Antibody Fv variants against an Asgard DUF5678 domain-containing protein

The starting design is an antibody Fv, made of a heavy and a light variable domain, for which modelling finds no reliable position on the target, a DUF5678 domain-containing protein from the Asgard group. All structures and binding effects here are plausible guesses from a structure prediction model, and none is measured.

Target sequence, possibly one domain of the protein: MSVLIKNVKKELYARFKAKAAMKGLKLSEAFEEAMIKWINEDSPQTEEDKERALNNATLRRIRAELIKEHENEWVVISSGKLIGIYTDRERAIKAIRENNLEGKCNIVTPVKPLRRKVSIRYRRKE

Starting design: VH: EVQLVESGGGLVQPGKSLKLSCEASGFPFGGYFMHWVRQAPGRGLESVAYILNTPNLKKYADAVKGRFTVSRDNAKNLLFLQMNILKSEDTAMYYCARDDPEEDYWGQGTMVTVSS VL: DIQMTQSPSSLPASLGDRVTINCQASQDIEYDVNWYQQKPGKAPKLLIYYANFLADGVPSRFSGSGSGRDSSFTISSLESEDIGSYYCQQDEELLITFGPGTKLEIK

The predicted pose of the binder on its target:
Amino acid sequence: MSVLIKNVKKELYARFKAKAAMKGLKLSEAFEEAMIKWINEDSPQTEEDKERALNNATLRRIRAELIKEHENEWVVISSGKLIGIYTDRERAIKAIRENNLEGKCNIVTPVKPLRRKVSIRYRRKE
Amino acid sequence: EVQLVESGGGLVQPGKSLKLSCEASGFPFGGYFMHWVRQAPGRGLESVAYILNTPNLKKYADAVKGRFTVSRDNAKNLLFLQMNILKSEDTAMYYCARDDPEEDYWGQGTMVTVSS
Amino acid sequence: DIQMTQSPSSLPASLGDRVTINCQASQDIEYDVNWYQQKPGKAPKLLIYYANFLADGVPSRFSGSGSGRDSSFTISSLESEDIGSYYCQQDEELLITFGPGTKLEIK
């Protein structure tokens, strides 16, 4: 596929070509690599997006096992790690404070089958 | 500095038992999920056992279910693997590893040889 | 039980080559694939996590991609220190499983 792109800064394009040559890439391969990187960087691109992705991955990984012995208990996950399992929501929220997690994107949810879940985003902007 | 040091390997006859230990230092051990991975000589990596922060949640590979037990002592920063009814196919380097979604650490391994 | 397959099993390559290793899971694992490097006599080292995130201290010539059942790992320009074995690994389930490995060798 051929594409015409106008109004590209000459200096920027020259640097792009030089880097492609340094990496041993054809110009088309370099454009493809750059486009893939740009597309992937939009999702998940922020530290919050990465934290959310890792937390959800951990929850998916452990939910089935937790349901066996911890159904209706409350799980706390931060930075992709299980912080703890608690008998009620109040203790789970307390654990956020005790572990200094108020500034992070956390999962706080009861352990239940995937019919419905409560997601609590614990983030402060001041 | 994070360190994991395995011990307790050796030569053992089939049908016998062996207990491996892993001593952790340099990080808050009780807050991390831990696992054992083995590698037979010249072979690939094979997961053996997994233990969550709470000692009640353990998972085993099919090849070792009913024979191996993983446990930990968070106060002493120790991870254990009790290996019973050992078979020749259990011969491998055994690594303990810290499970972290962004950064992992592995010990140097301890060798277990099961031979008559 | 999630089984992981890997291709090729052995990969001879020249310095400066673009190298790609493929991995396939027996079921959908979304983005829950990691890539490890193992040098002879050494423990494995994490390179890529969650399909395409680069672990700390890992050179940018390493990359990963993929979702669902299919994943790939790429070295954009092979260097001599990149020789070793490479493993994909899933952590979609509690018990992790590894691919059989790819031995990367100088041609």

Residues are numbered sequentially along each chain, without an antibody numbering scheme. Each variant is made from, and compared with, the working design, meaning the best one so far.

Light Leu94Ile changes a CDR-L3 residue that, without a settled pose, has no known partner. Predicted binding is about the same, and the swap is not kept. The Fv remains unplaced, so this says little about which side chain suits the position.

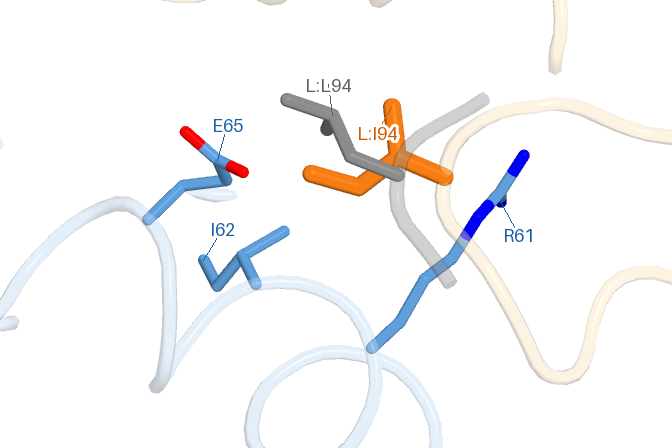
Light Leu94Ile near target Arg61, Ile62 and Glu65, with the old side chain gray, the new one orange and target residues blue. Throughout, dashed lines are the polar contacts of just the one model drawn; the description keeps to bonds found in a majority of the models.

Light Glu30Gly/Leu94Tyr removes an acid from CDR-L1 and puts an aromatic ring in CDR-L3, again with no established contacts. The pair is predicted to impair binding and is dropped. There is still no dependable pose to explain the result or separate the two swaps.

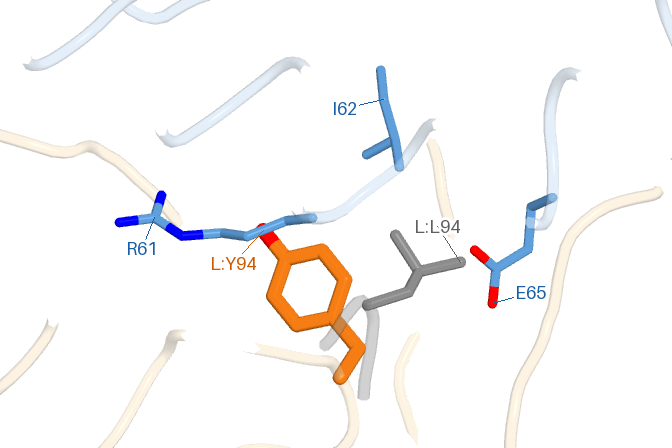
Light Leu94Tyr beside target Arg61, Ile62 and Glu65.

Heavy Thr54Val replaces a hydroxyl with a methyl in CDR-H2, at another position with no assigned partner. This is predicted to boost binding greatly, and the variant becomes the working design. The Fv now docks convincingly, with heavy Val54 just grazing target Leu82 and Ile85. A nonpolar side chain plausibly suits this hydrophobic patch, though such faint contact hardly explains so large a gain.

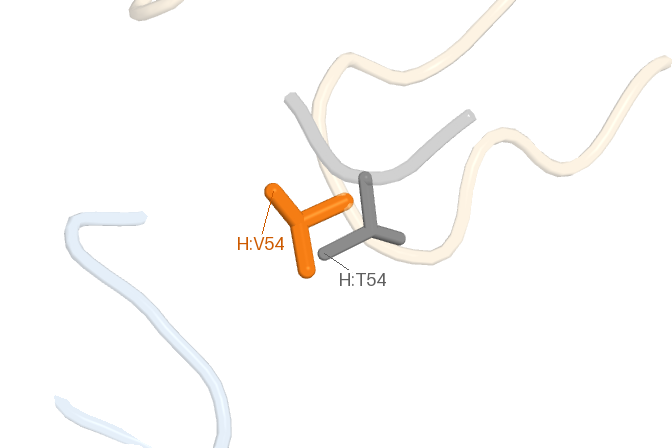
Heavy Thr54Val, with no target residue near enough to be drawn.

The next variant combines heavy Phe33Pro/Asp100Ser with light Tyr49Arg/Asp91Trp. Heavy Phe33 rests against target Ile62 and Leu82, while heavy Asp100 brushes target Lys81. Light Tyr49 hydrogen-bonds to target Lys50 and lies against target Leu54, and light Asp91 skims target Arg61. Predicted binding is far weaker, so the set is discarded. The pose is no longer reliable. Losing two aromatic rings from hydrophobic surfaces is a likely cause, but no single swap can be blamed.

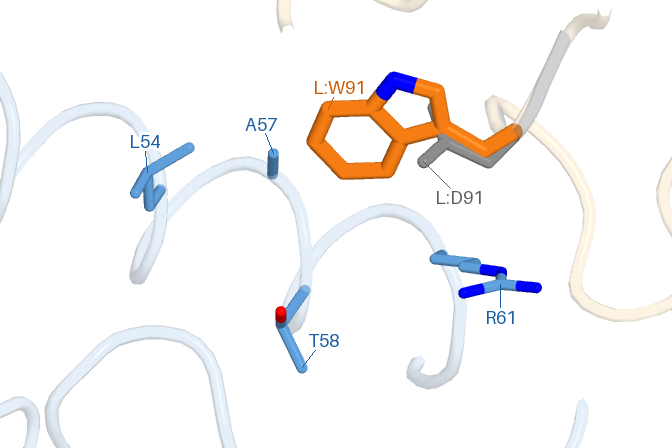
Light Asp91Trp among target Leu54, Ala57, Thr58 and Arg61, with the variant overlaid on the earlier design's pose.

Heavy Tyr50Trp enlarges a CDR-H2 residue that both hydrogen-bonds to target Arg61 and packs against it. The variant is predicted to bind more weakly and is set aside. The tryptophan hardly reaches that arginine, although heavy Leu52 gains contact with target Leu82, and light Leu94 with target Arg61 and Ile62. The extra packing apparently cannot replace the tyrosine's hydroxyl and close fit.

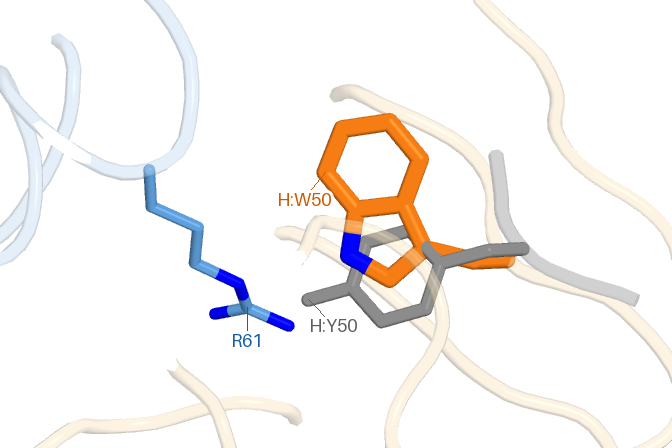
Heavy Tyr50Trp next to target Arg61.

Heavy Asp99Thr/Asp100Ser comes together with light Asn52Asp/Glu93Ile. Heavy Asp99 forms a salt bridge with target Arg61, and heavy Asp100 lightly touches target Lys81. Light Asn52 hydrogen-bonds to target Ser43, and light Glu93 makes a backbone hydrogen bond to target Arg61. The combination is predicted to diminish binding sharply and is not retained. No dependable pose survives. Removing the charge partner of target Arg61 may contribute, but its effect cannot be separated from the other swaps.

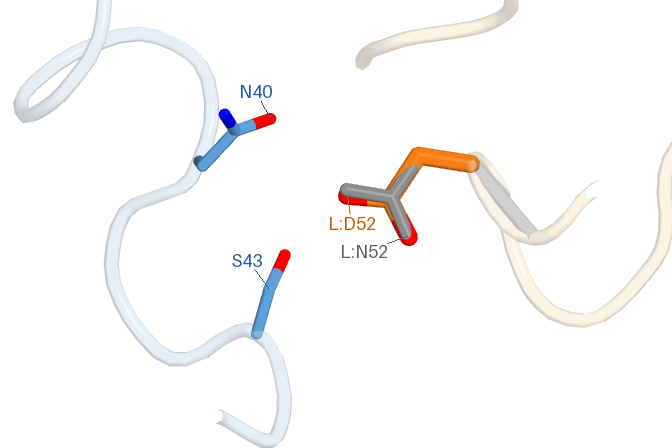
Light Asn52Asp near target Asn40 and Ser43, with the variant overlaid on the earlier design's pose.

Heavy Glu102Arg reverses the charge of a CDR-H3 residue that pairs with target Lys50 and leans on target Leu54. Predicted binding hardly moves, and the working design stays as it is. The arginine forms salt bridges with target Glu47 and Glu51 and keeps the leucine contact, while light Tyr49 loses its hydrogen bond to target Lys50. This helix offers both charges, so gains and losses probably cancel.

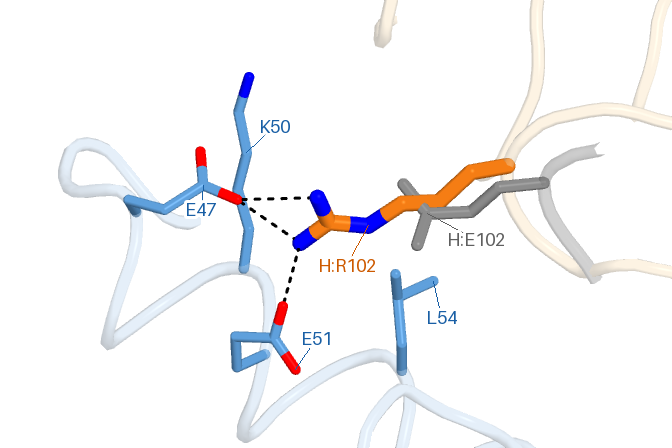
Heavy Glu102Arg with target Glu47, Lys50, Glu51 and Leu54.

Light Leu94Val shortens a residue whose backbone hydrogen-bonds to target Arg61. This variant is predicted to bind far more weakly and is dropped. The Fv loses its settled position. Valine has the same backbone groups, so the known contact does not explain the loss; perhaps the smaller side chain supports the loop less well.

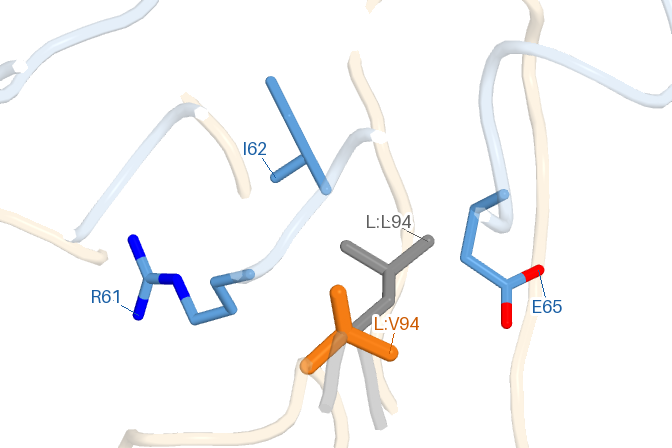
Light Leu94Val beside target Arg61, Ile62 and Glu65.

Light Asp91Thr neutralizes a CDR-L3 residue in marginal contact with target Arg61. The swap is predicted to improve binding and joins the working design. Threonine touches the arginine just as faintly, while heavy Leu57 gains packing against target Leu66 and heavy Lys59 loses its packing against target Glu65. A carboxylate without a firm salt bridge may be costly to bury here, though the contacts give no clear answer.

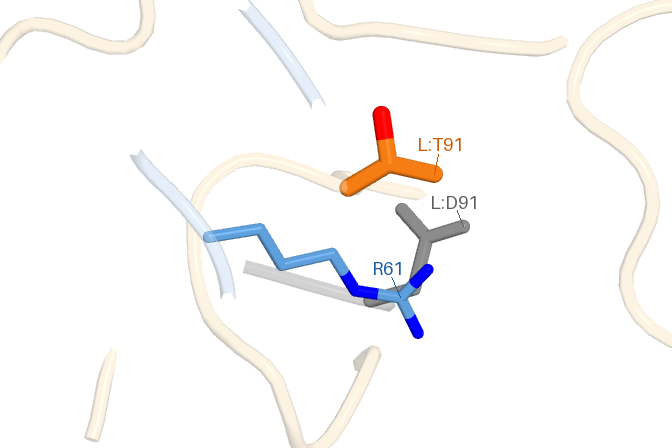
Light Asp91Thr next to target Arg61.

Light Glu30Tyr replaces a CDR-L1 acid that forms a salt bridge with target Arg60. Predicted binding is essentially unchanged, and the glutamate stays. The tyrosine lies against the same arginine, suggesting that ring packing roughly compensates for the charge pair.

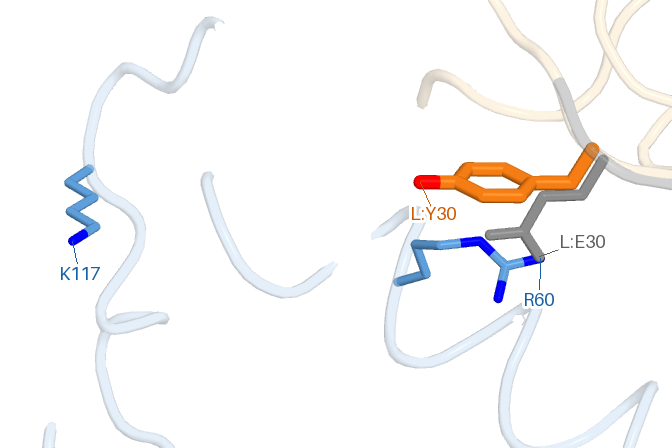
Light Glu30Tyr with target Arg60 and Lys117.

Heavy Gly31Met is paired with light Tyr49Gln. The CDR-H1 glycine grazes target Lys81 and Leu82, while the framework tyrosine hydrogen-bonds to target Lys50 and covers target Leu54. Together they are predicted to impair binding severely, and neither is kept. The methionine only brushes target Leu82 and Ile83, and the glutamine finds no lasting partner. Light Tyr50 also loses target Leu54 and light Asn52 its bond to target Ser43, although heavy Asp100 gains a salt bridge with target Lys81. The missing ring may loosen the light chain's hold, but the methionine could also contribute.

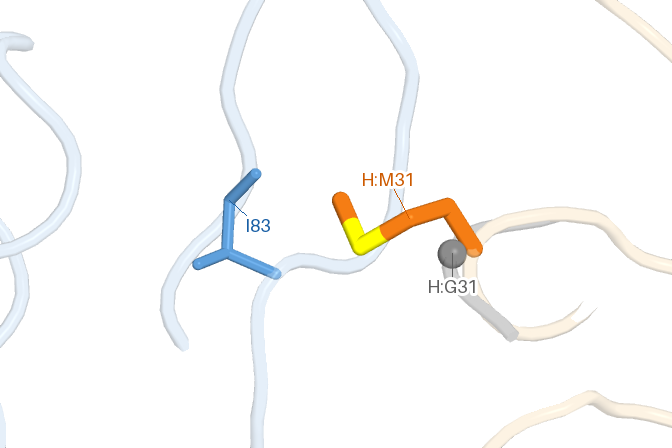
Heavy Gly31Met near target Ile83.

Heavy Leu57Ile accompanies light Glu92Leu. The heavy leucine sits against target Glu65 and Leu66, and the light glutamate skims target Arg60 and Arg61. Predicted binding is stronger, and both swaps enter the working design. Heavy Ile57 keeps the same partners, and light Leu92 packs against target Arg60. Heavy Lys59 regains its contact with target Glu65, while light Glu30 loses its salt bridge to target Arg60. Leucine may suit the arginine's hydrocarbon stem, though neither swap is tested alone.

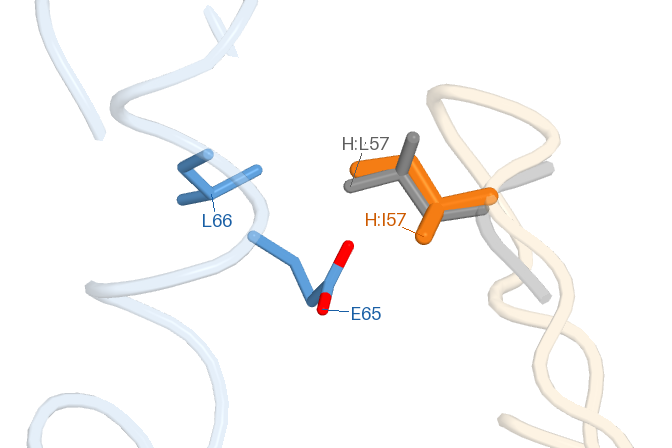
Heavy Leu57Ile against target Glu65 and Leu66.

Heavy Pro28Thr/Glu102Arg is combined with light Phe53Leu/Leu94Ile. Heavy Pro28 has no persistent contact, and heavy Glu102 pairs with target Lys50 and touches target Leu54 but lies near the like charge of target Glu47. Light Phe53 rests on target Pro44 and Lys50, and light Leu94 meets target Arg61 through both packing and a backbone hydrogen bond. The variant is predicted to bind more tightly and becomes the working design.

Heavy Thr28 makes no steady contact either, and light Leu53 keeps the phenylalanine's partners. Heavy Arg102 pairs with target Glu47 and Glu51 while still touching target Leu54, and light Ile94 extends its packing to target Ile62 and Glu65. Heavy Pro101 now reaches target Leu54, light Asn52 bonds to target Asn40 and light Ser65 meets target Ile36, though light Tyr49 loses its bond to target Lys50. Better charge matching and broader packing may both help, but the arginine and isoleucine swaps each made little difference alone in earlier designs, so credit belongs to the set.

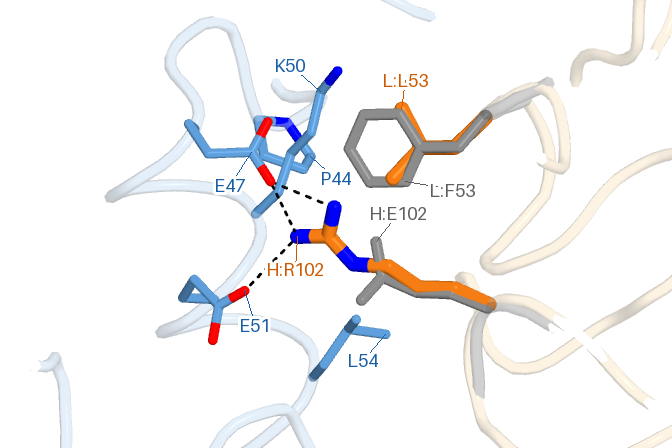
Heavy Glu102Arg and light Phe53Leu with target Pro44, Glu47, Lys50, Glu51 and Leu54, with the preceding binder overlaid on this variant's pose.

Light Tyr31Arg changes a CDR-L1 residue that brushes target Ile39 and Asp42. The swap is predicted to leave binding much as it is and is not adopted. The arginine hydrogen-bonds to target Ser43 and packs against it, but light Asn52 loses its bond to target Asn40 and light Arg18 its packing on target Glu29. These changes seem to offset one another.

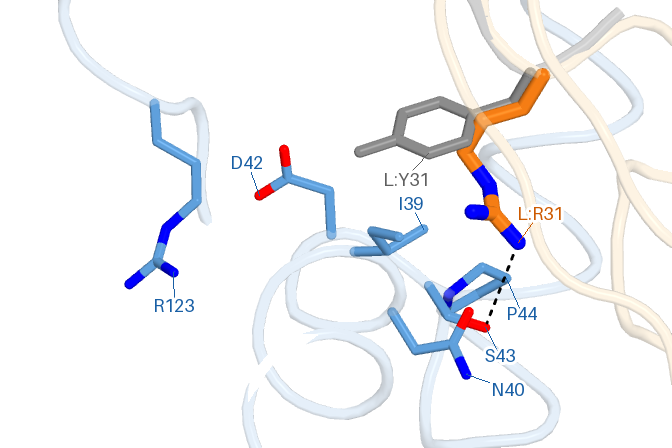
Light Tyr31Arg near target Ile39, Asn40, Asp42, Ser43 and Pro44.

Light Glu30Tyr is tried again, now that the glutamate has no steady partner. Predicted binding stays level, so the swap is left out. The tyrosine again lies against target Arg60, a contact that appears to add little.

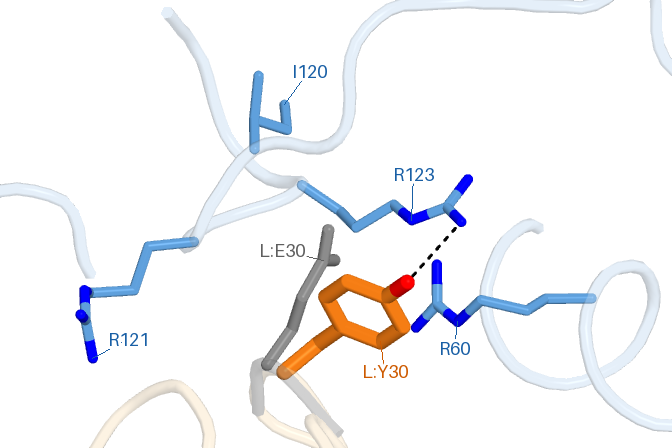
Light Glu30Tyr with target Arg60, Ile120, Arg121 and Arg123.

The best design overall carries heavy Pro28Thr/Thr54Val/Leu57Ile/Glu102Arg and light Phe53Leu/Asp91Thr/Glu92Leu/Leu94Ile. It is predicted to bind far more tightly than the start, through a confidently modelled interface.

Final design: VH: EVQLVESGGGLVQPGKSLKLSCEASGFTFGGYFMHWVRQAPGRGLESVAYILNVPNIKKYADAVKGRFTVSRDNAKNLLFLQMNILKSEDTAMYYCARDDPREDYWGQGTMVTVSS VL: DIQMTQSPSSLPASLGDRVTINCQASQDIEYDVNWYQQKPGKAPKLLIYYANLLADGVPSRFSGSGSGRDSSFTISSLESEDIGSYYCQQTLEILITFGPGTKLEIK

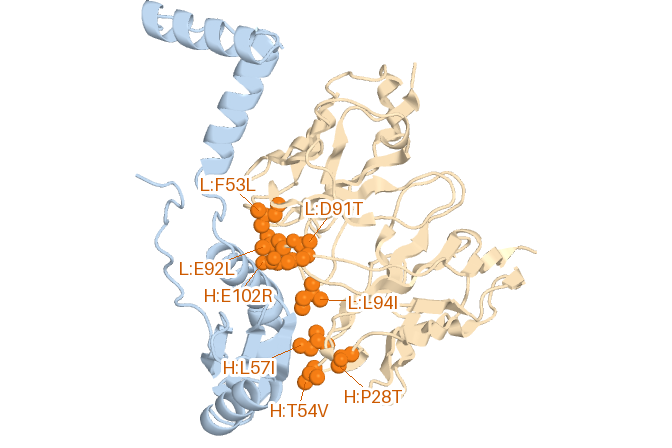
The whole final complex, with the target pale blue, the binder pale orange and side chains that differ from the start as orange spheres.

The predictions favor a binder that surrounds target Arg61, with an acid at heavy 99, a hydrogen-bonding tyrosine at heavy 50 and the backbone of light 93 and 94. They also favor nonpolar cover for target Ile62, Leu66, Leu82 and Ile85, supplied by heavy Phe33, Pro55 and light Ile94, with valine rather than threonine at heavy 54. Target Leu54 is covered by light Tyr49 and heavy Pro101 and Arg102. In the best design, light 91 and 92 are uncharged, while salt bridges join light Asp32 to target Arg60, heavy Lys59 to target Glu65 and heavy Arg102 to target Glu47 and Glu51. Light Asn52 adds hydrogen bonds to target Asn40 and Ser43.

The predictions argue against tryptophan at heavy 50 and valine at light 94. They also suggest caution in replacing heavy Phe33, heavy Asp99 or light Tyr49, although these are changed only in combinations. A tyrosine at light 30 or an arginine at light 31 brings new contacts but no predicted gain.